A binder for this site, on a thioredoxin-like fold domain-containing protein from Methanocorpusculaceae, has to cover hydrophobic surface while accommodating the charges that border it. A target helix presents valines beside glutamates and a lysine, and proline-rich loops present aromatic rings beside an arginine.

Target sequence: MTPISVEVIGYTYRPCGPFPCDKDRSCGLVECFEKETLAFAFPALEKALKEKYGDRVSLILTSLDEGIPERVVEIVKIDHPPLPIILVNGHVVPVGAISVPRISEYIDAAL

Starting design, a 66-residue minibinder with two helices: NKEREKEALKYFASIAKKEMKKYRKMYEEYMAKNPELAEKAYKMYLEEVEIYKEFIRKIYELDLNQ

Predicted starting complex, target first:
């Protein structure tokens, strides 16, 4: 069985999502309501999704800090996605934020 | 190719510019109401300014290297 891949693509020092954070913690990152960077939020996302899905999910952060890979250029041209770019099994999902519940919806659809 | 990469950078620059304006407005709105949030919004504005400048710099570098 191949794990469902979740790839987060972005600039590590940009916000993990919309600012200000809502009071209801809609992102699902309960230890992170202080409006953090992508670099901070990604490990929290990975922990939450691994607790929920175990080995059925594989996560990777792809940093654009040092340049934009050609495959990402193509993604931008075709999909015009928000930042951070979220891929589930290689397909862009229109989330644009580190959000456990929203990303989980796409993971569940792929199971 | 270089033209497609430049278009992607222009798109990202446009995102950064919109975010700069949003954070600046938030700073101005929160100054009296919530100084702590206003300070955070200003820091996010400054960070986005640097991101925008980096996108512009990368576009310029591509133009020089054609």
């Amino acid at each position: 069985m191949t794990p469902i891949s979740v790839e987060v693509i972005g600039y590590t020092y940009r916000p993990c999502g919309p600012f200000p954070c809502d009071k209801d913690r809609s992102c699902g990152l309960v230890e992170c309501f202080e409006k953090e960077t992508l670099a901070f939020a990604f490990p929290a996302l990975e922990k939450a999704l691994k607790e929920k899905y175990g080995d059925r999910v594989s996560l990777i952060l792809t940093s654009l800090d040092e340049g934009i890979p050609e495959r990402v250029v193509e993604i931008v041209k075709i999909d015009h996605p928000p930042l951070p770019i979220i891929l589930v099994n290689g397909h862009v999902v229109p989330v644009g934020a580190i959000s456990v519940p929203r990303i989980s919806e796409y993971i569940d659809a792929a199971l | 190719n270089k033209e497609r990469e430049k278009e992607a950078l222009k798109y990202f620059a446009s995102i950064a510019k919109k975010e700069m304006k949003k954070y600046r407005k938030m700073y101005e709105e929160y100054m009296a109401k919530n100084p702590e949030l206003a300070e955070k919004a200003y820091k996010m504005y400054l960070e986005e300014v640097e991101i925008y400048k980096e996108f512009i710099r990368k576009i310029y570098e591509l133009d020089l290297n054609q």

The binder's first helix runs across target I68, V73 and V76, and its second passes target Y11 and R14. Both reach target F19. All structures and outcomes here are computed, so every change in binding is a prediction rather than a measurement. Each mutant is built on and compared with the reference, meaning the best design so far, and swaps always name binder residues.

M44W/F55W changes two residues of the second helix: M44, which rests on target P15 and F19, and F55, which rests on target Y11. This mutant is predicted to bind more weakly than the reference. No reliable bound structure emerges. The bulky indoles may not fit, but the loss cannot be assigned to either one.

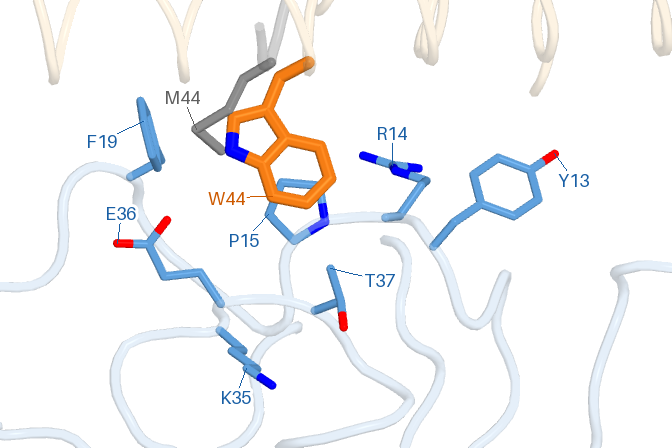
M44W near target R14, P15 and F19, with the old side chain in gray, the new one in orange and target residues in blue. Here and below, any dashes link polar atoms that lie close in one sampled model; the description keeps to bonds found in a majority of the models.

R4K/Y11R/F12L/E47D mostly alters the first helix. Binder R4 pairs with target E70 and E74, binder Y11 lies against target V76, H80 and P81, and binder F12 sits among target Y11, L64, I68, V76 and L83. Binder E47 has no stable partner. Judged against the reference, the mutant's predicted hold is looser. Its placement is uncertain, though removing both aromatic rings from a hydrophobic patch is a plausible cause.

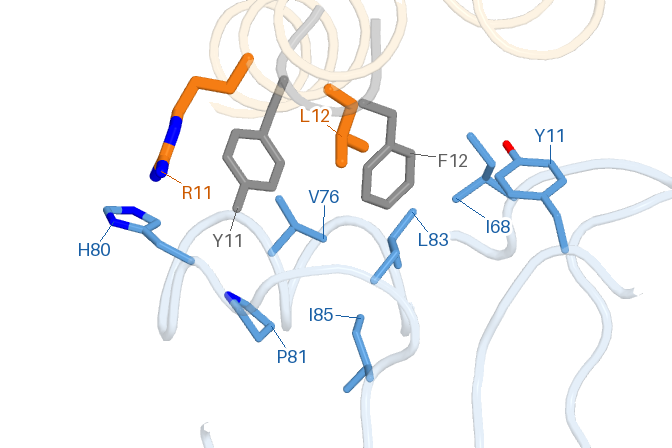
F12L and Y11R with target Y11, I68, V76, H80, P81 and L83.

A8V enlarges a first-helix alanine that touches target V73 and V76. The swap seems to enhance predicted affinity, and this mutant becomes the reference. Valine keeps those neighbours and also reaches target K77. Its extra methyl groups probably fill space that alanine leaves open against the target helix.

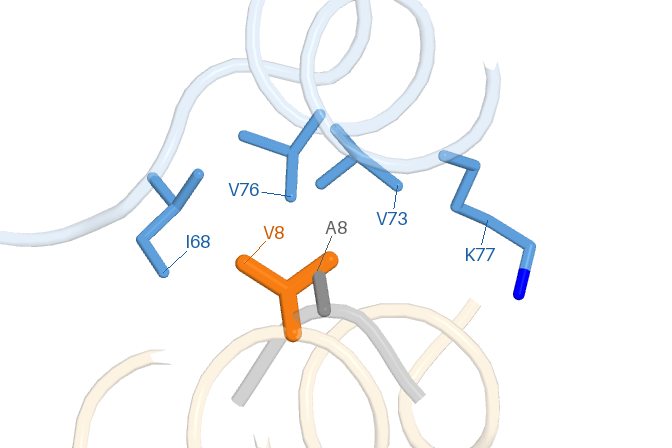
A8V with target I68, V73, V76 and K77.

E48D shortens the second-helix glutamate that forms a salt bridge with target R14. Against the reference, it is predicted to make a poorer binder. Aspartate finds no lasting partner, and binder I51 loses touch with target Y13. Since the charge is unchanged, the likely problem is reach: one methylene fewer leaves the carboxylate too far from the arginine.

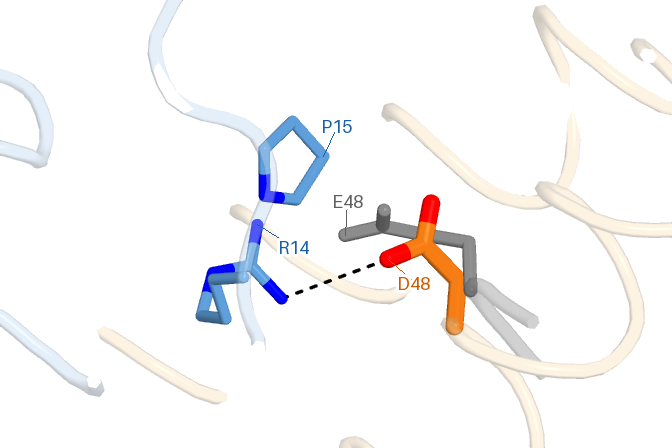
E48D beside target R14 and P15.

R4K/Y11W/L37F/K58R spans both helices. Binder R4 meets target E70, V73 and E74, and binder Y11 rests on target V76, H80 and P81 while hydrogen bonding to the loop backbone there. Binder L37 covers target F19 and P20, and binder K58 only grazes the target. The computed result is weakened binding. Lysine at position 4 retains only target E74, and tryptophan only target H80, without the hydrogen bonds. Binder F37 preserves the leucine's contacts, while R58 makes none that persist. The losses suggest positions 4 and 11 as the cause, without separating them.

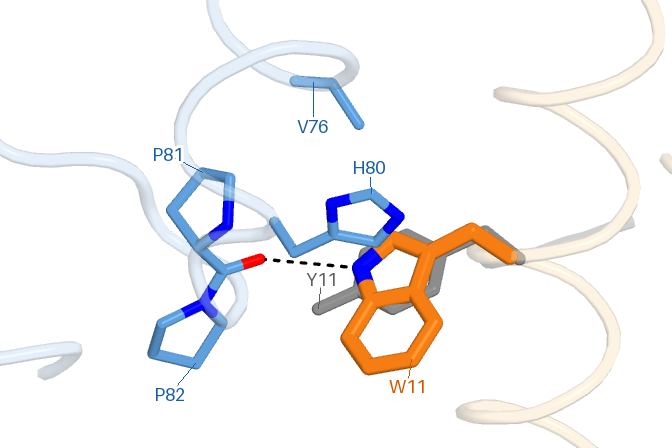
Y11W with target V76, H80, P81 and P82.

V8A/F12Y/E19G/V49L trims the valine facing target V73, V76 and K77 and adds a hydroxyl to the ring nestled by target L64, I68 and L83. Binder E19 only brushes target R14, and binder V49 has no regular contact. This mutant is predicted to bind far more weakly than the reference, and it cannot be placed reliably. Undoing A8V probably contributes, as may burying a hydroxyl and putting a flexible glycine in a helix.

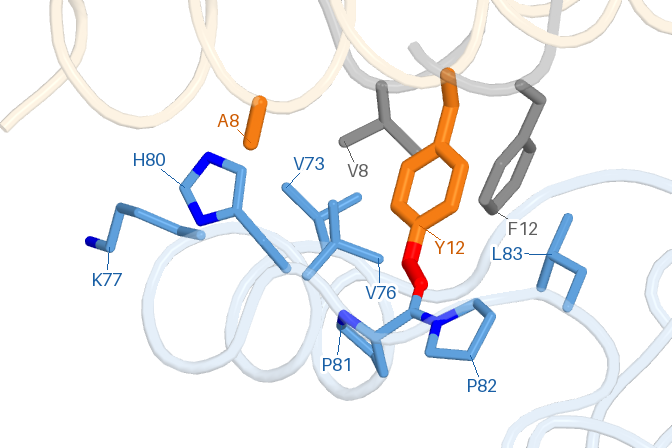
F12Y and V8A with target V73, V76, K77, P81 and L83.

F55Q puts a polar amide in place of the ring that lies against target Y11. The modelled hold on the target is looser than that of the reference. Glutamine hydrogen bonds to target Y11, and the second helix gains contacts with target Y11, Y13 and R14. However, binder R4 loses target E70 and V73, and binder L9 loses target I68. The binder appears to shift toward its second helix at the expense of its first, a trade that the new hydrogen bond does not repay.

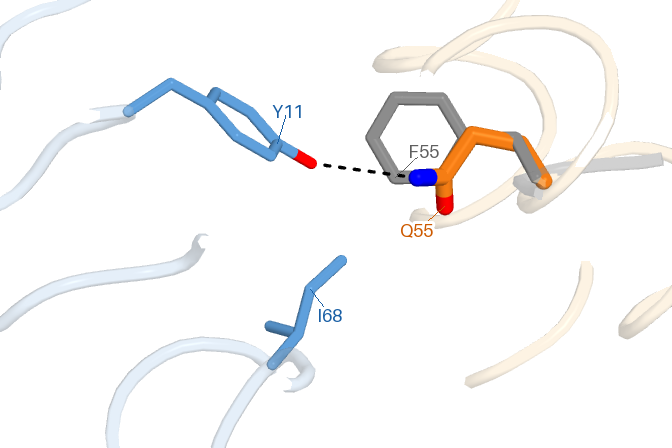
F55Q near target Y11 and I68, with the old binder laid onto the new pose.

I51A cuts back a second-helix isoleucine touching target Y13 and R14. The swap appears to raise computed affinity, so the reference now carries A8V/I51A. Alanine contacts only target R14, while binder E5 and V8, on the other helix, both gain target I68. Less bulk here may let the whole binder settle more favorably, and alanine also suits a helix better than isoleucine does.

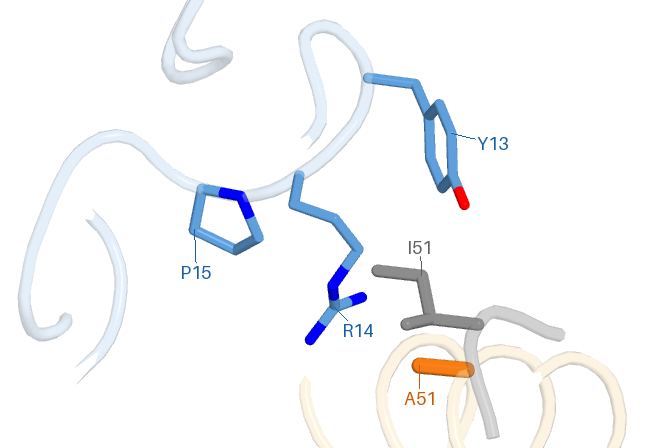
I51A with target Y13, R14 and P15.

F12W/K22F/N34D/F55Y enlarges both the ring in the hollow around target L64, I68 and L83 and the second-helix ring on target Y11. Binder K22 and N34 have no consistent target partners. Against the reference, the mutant is predicted to be a poorer binder. Both new rings keep the old neighbours, and binder W12 hydrogen bonds to the backbone of target P81. Binder Y11 loses its own bond to that residue, and binder V8 leaves target I68. Despite added contacts with target P18, P20 and P82, the indole may be displacing its neighbours, though the other swaps could also be responsible.

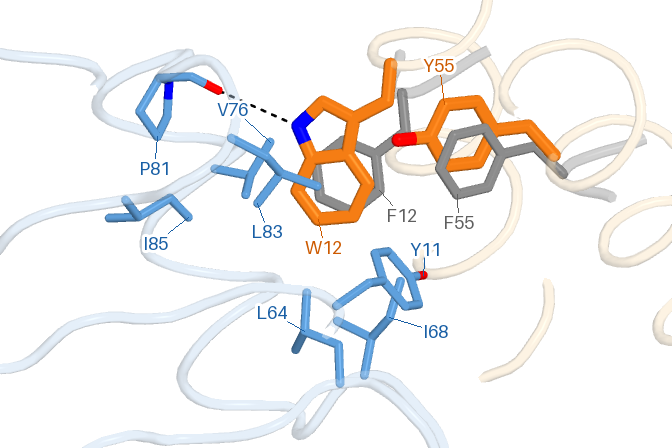
F12W and F55Y with target Y11, L64, I68, V76, P81 and L83.

K40R exchanges the second-helix lysine lying along target F19 for another long cation. In the prediction, this leaves binding as it is, and the reference stands. Arginine still lies on target F19 and gains no salt bridge, so it probably does much the same job. Elsewhere, binder R4 comes close to the like charge of target K77.

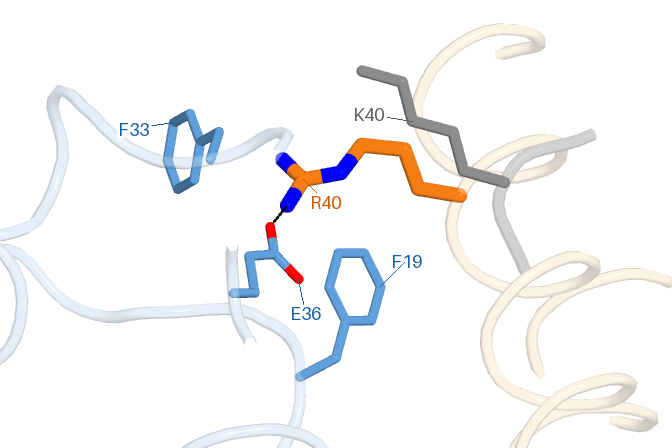
K40R with target F19, F33 and E36.

K40L removes the charge from that same lysine beside target F19. This mutant is expected to bind about as strongly as the reference and is not carried forward. Leucine maintains the contact, and binder R4 again approaches target K77, now touching it. Lysine, arginine and leucine all offer hydrocarbon to the target ring, which may be why they are interchangeable here.

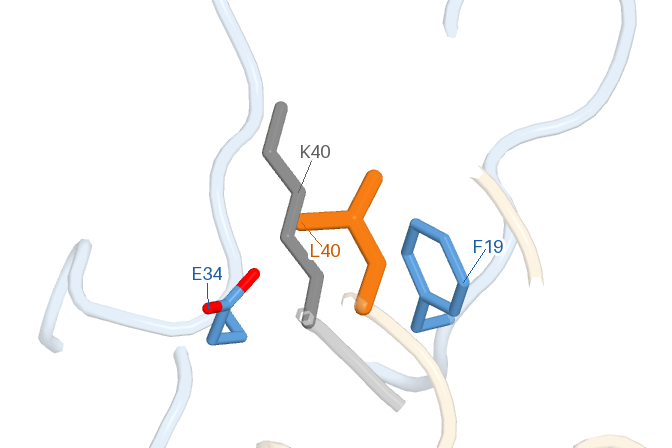
K40L beside target F19 and E34.

Y11F removes the hydroxyl from the binder tyrosine that touches target V76 and H80 and hydrogen bonds to the backbone of target H80 and P81. The predicted hold is neither firmer nor looser, so tyrosine stays. Phenylalanine keeps the ring contacts without the hydrogen bonds. Those bonds apparently add little, perhaps because they only replace bonds to water.

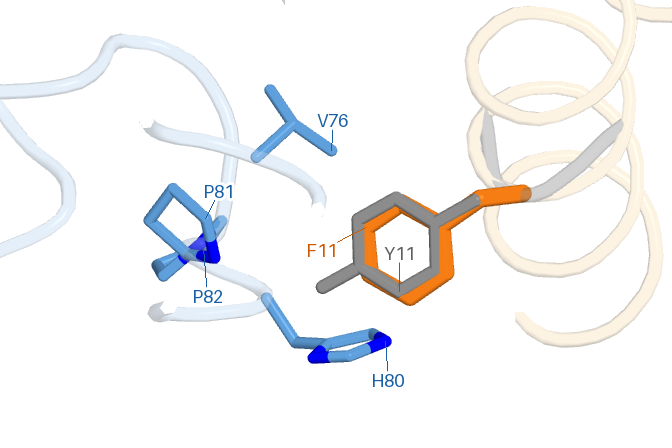
Y11F with target V76, H80, P81 and P82.

N1S/R4D/E5L/K40R reverses the charge of the arginine paired with target E70 and E74. Of the other old residues, N1 skims target E70, E5 touches target I68 and K40 touches target F19. Together the swaps seem to leave predicted affinity intact, and the reference is unchanged. Binder D4 sits near the target's glutamates but pairs with target K77, which binder E7 gives up. Serine makes a backbone hydrogen bond with target E70, leucine keeps target I68, and arginine adds a salt bridge to target E36. Binder V8 loses target I68, and binder A51 loses target R14. Gains and losses may simply cancel.

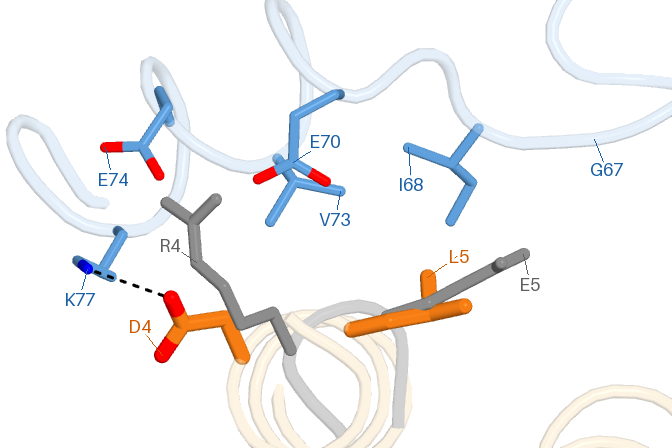
R4D and E5L with target I68, E70, V73, E74 and K77.

R4F/M44V replaces the arginine bridging target E70 and E74, along with the methionine spanning target P15 and F19. Against the reference, this is predicted to make a far poorer binder. Phenylalanine touches only target K77, whose salt bridge to binder E7 also disappears, and valine reaches target F19 but not P15. Losing charge pairing at one end of the interface and packing at the other could explain the large drop, though the share of each is unknown.

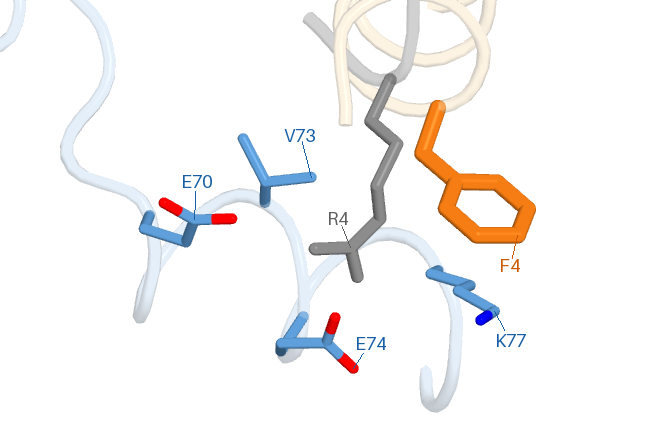
R4F with target E70, V73, E74 and K77.

V8I/F12L/E47S/A51N alters binder V8 and F12, which share the hydrophobic patch around target I68 and V76. It also alters binder E47 and A51, which meet target R14 through a backbone hydrogen bond and through packing, respectively. The computed effect is greatly weakened binding. There is no trustworthy bound arrangement to explain it. Leucine may underfill the space left by the ring, and the larger residues at positions 8 and 51 may undo the earlier gains.

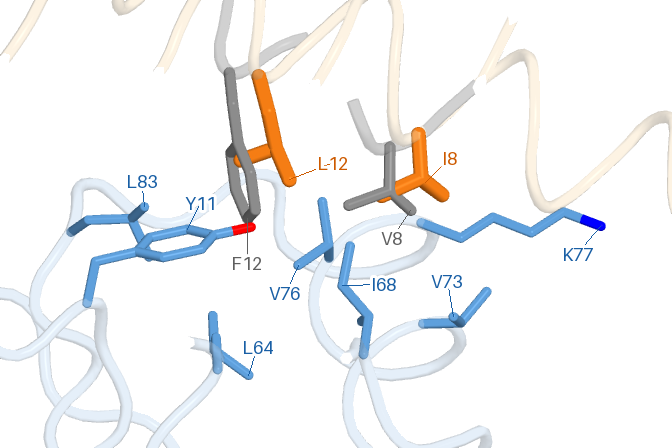
F12L and V8I with target Y11, L64, I68, V73, V76 and L83.

L37Y puts a phenol in place of the second-helix leucine touching target F19. This mutant is predicted to bind about as strongly as the reference, which is retained. Tyrosine rests on target P20 instead. Binder K22 and Y23 hydrogen bond to the backbone of target P18, and binder E36 pairs with target K23, but binder Y23 and K40 come off target F19. This looks like an even exchange of packing for polar contacts.

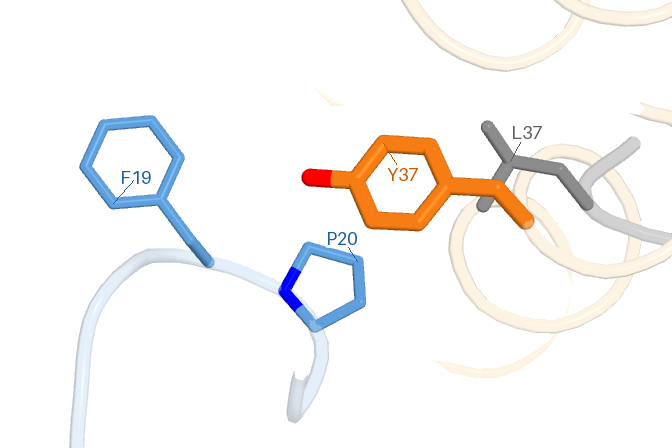
L37Y beside target F19 and P20.

Y11H installs a smaller, more polar ring where the binder tyrosine meets target V76, H80 and the backbone of P81. Judged against the reference, the modelled grip is looser. Histidine keeps the ring contacts and the bond to target P81 but loses the bond to target H80, while binder E5 and V8 part from target I68. Because phenylalanine manages without those hydrogen bonds, reduced hydrophobic surface is the likelier explanation.

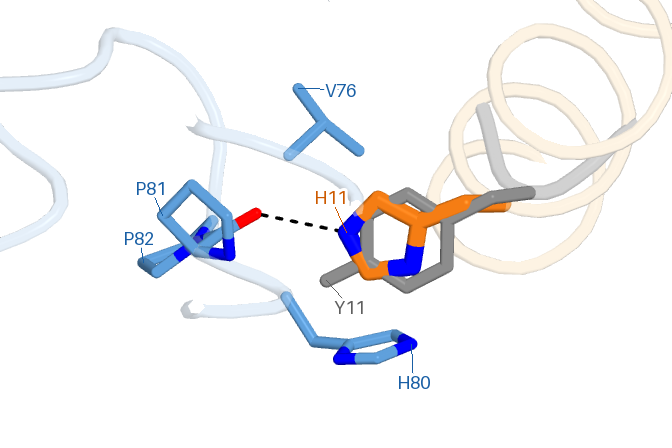
Y11H with target V76, H80, P81 and P82.

E5L/I15L changes a first-helix glutamate lying on target I68 and an isoleucine in marginal contact with target P81. The pair seems to enhance predicted affinity, and both swaps join the reference. Binder L5 holds target I68, and binder L15 lightly brushes target P81, P82 and L83. Binder Y11 gains packing against target P81, while binder V8 loses target I68. Leucine plausibly suits a hydrophobic neighbour better than glutamate does, but E5L also appears in an earlier neutral mutant, and neither swap is tested alone.

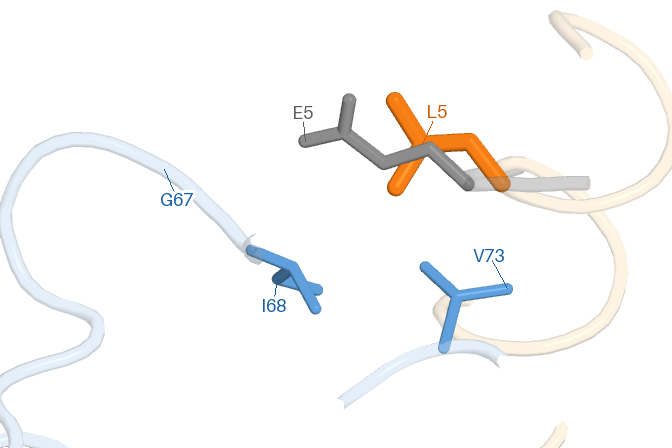
E5L with target G67, I68 and V73.

E36K/L37F/K40R/N65A lies entirely in the second helix. Binder L37 touches target F19 and P20, binder K40 touches target F19, and binder E36 and N65 have no lasting contacts. Against the reference, the mutant is predicted to be a better binder, and all four swaps are kept. Binder F37 covers target F19 and P20, and binder R40 adds packing and a salt bridge with target E34. Binder K36 and A65 remain without stable partners. Since K40R alone is neutral in an earlier reference, the gain may come from the broader ring, a more positive surface near target E34, or the combination.

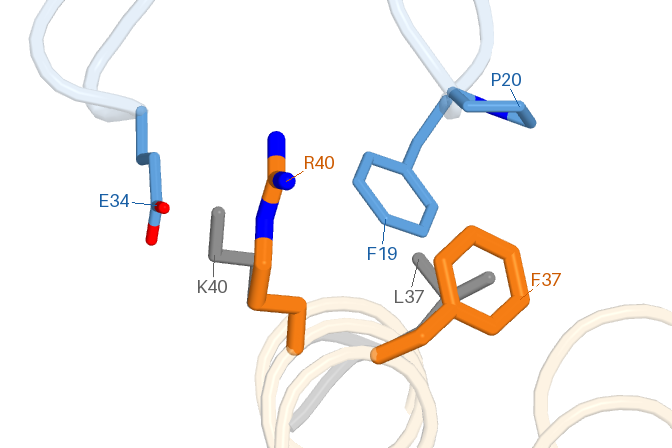
K40R and L37F with target F19, P20 and E34.

The best design overall carries E5L/A8V/I15L/E36K/L37F/K40R/I51A/N65A. It is predicted to bind far better than the starting design, and its interface is modelled with confidence.

Final sequence: NKERLKEVLKYFASLAKKEMKKYRKMYEEYMAKNPKFAERAYKMYLEEVEAYKEFIRKIYELDLAQ

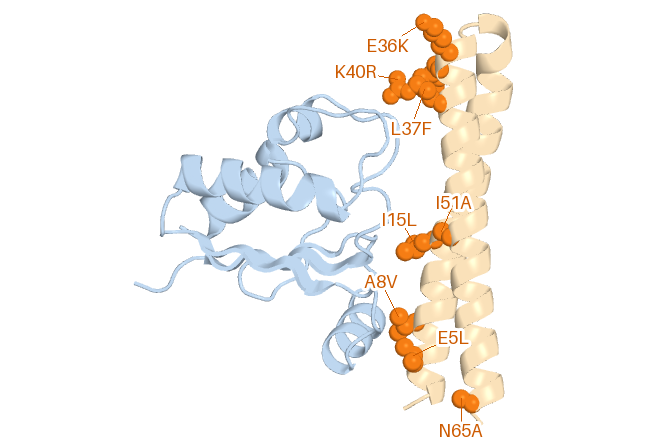
The whole final complex, with the target in pale blue, the binder in pale orange and side chains that differ from the start as orange spheres.

The predictions favor a first helix with a closely fitted hydrophobic face. Binder L5 and L9 cover target I68, and valine serves better than alanine at position 8, against target V73 and V76. Binder F12 fills the neighbouring hollow, and every mutant that replaces it fares worse, although each carries other swaps too. Binder position 11 suits tyrosine or phenylalanine, with the ring apparently mattering more than the hydroxyl. At the rim, binder R4 and E7 complement target E70, E74 and K77, though a rearranged charge pairing is tolerated in one combination.

On the second helix, the predictions favor glutamate at position 48 to reach target R14, a small alanine at 51 and phenylalanine at 55 against target Y11. Target F19 is enclosed by binder Y23 and M26 from the first helix and F37, R40 and M44 from the second, with positions 37 and 40 accepting some variety. The clearest things to avoid are a shorter acid at binder position 48, histidine at 11 and glutamine at 55. On evidence from combined swaps only, it is also prudent to keep binder F12 and M44 and to avoid an aromatic residue at position 4. A new hydrogen bond should not be expected to improve binding here if it costs existing hydrophobic packing.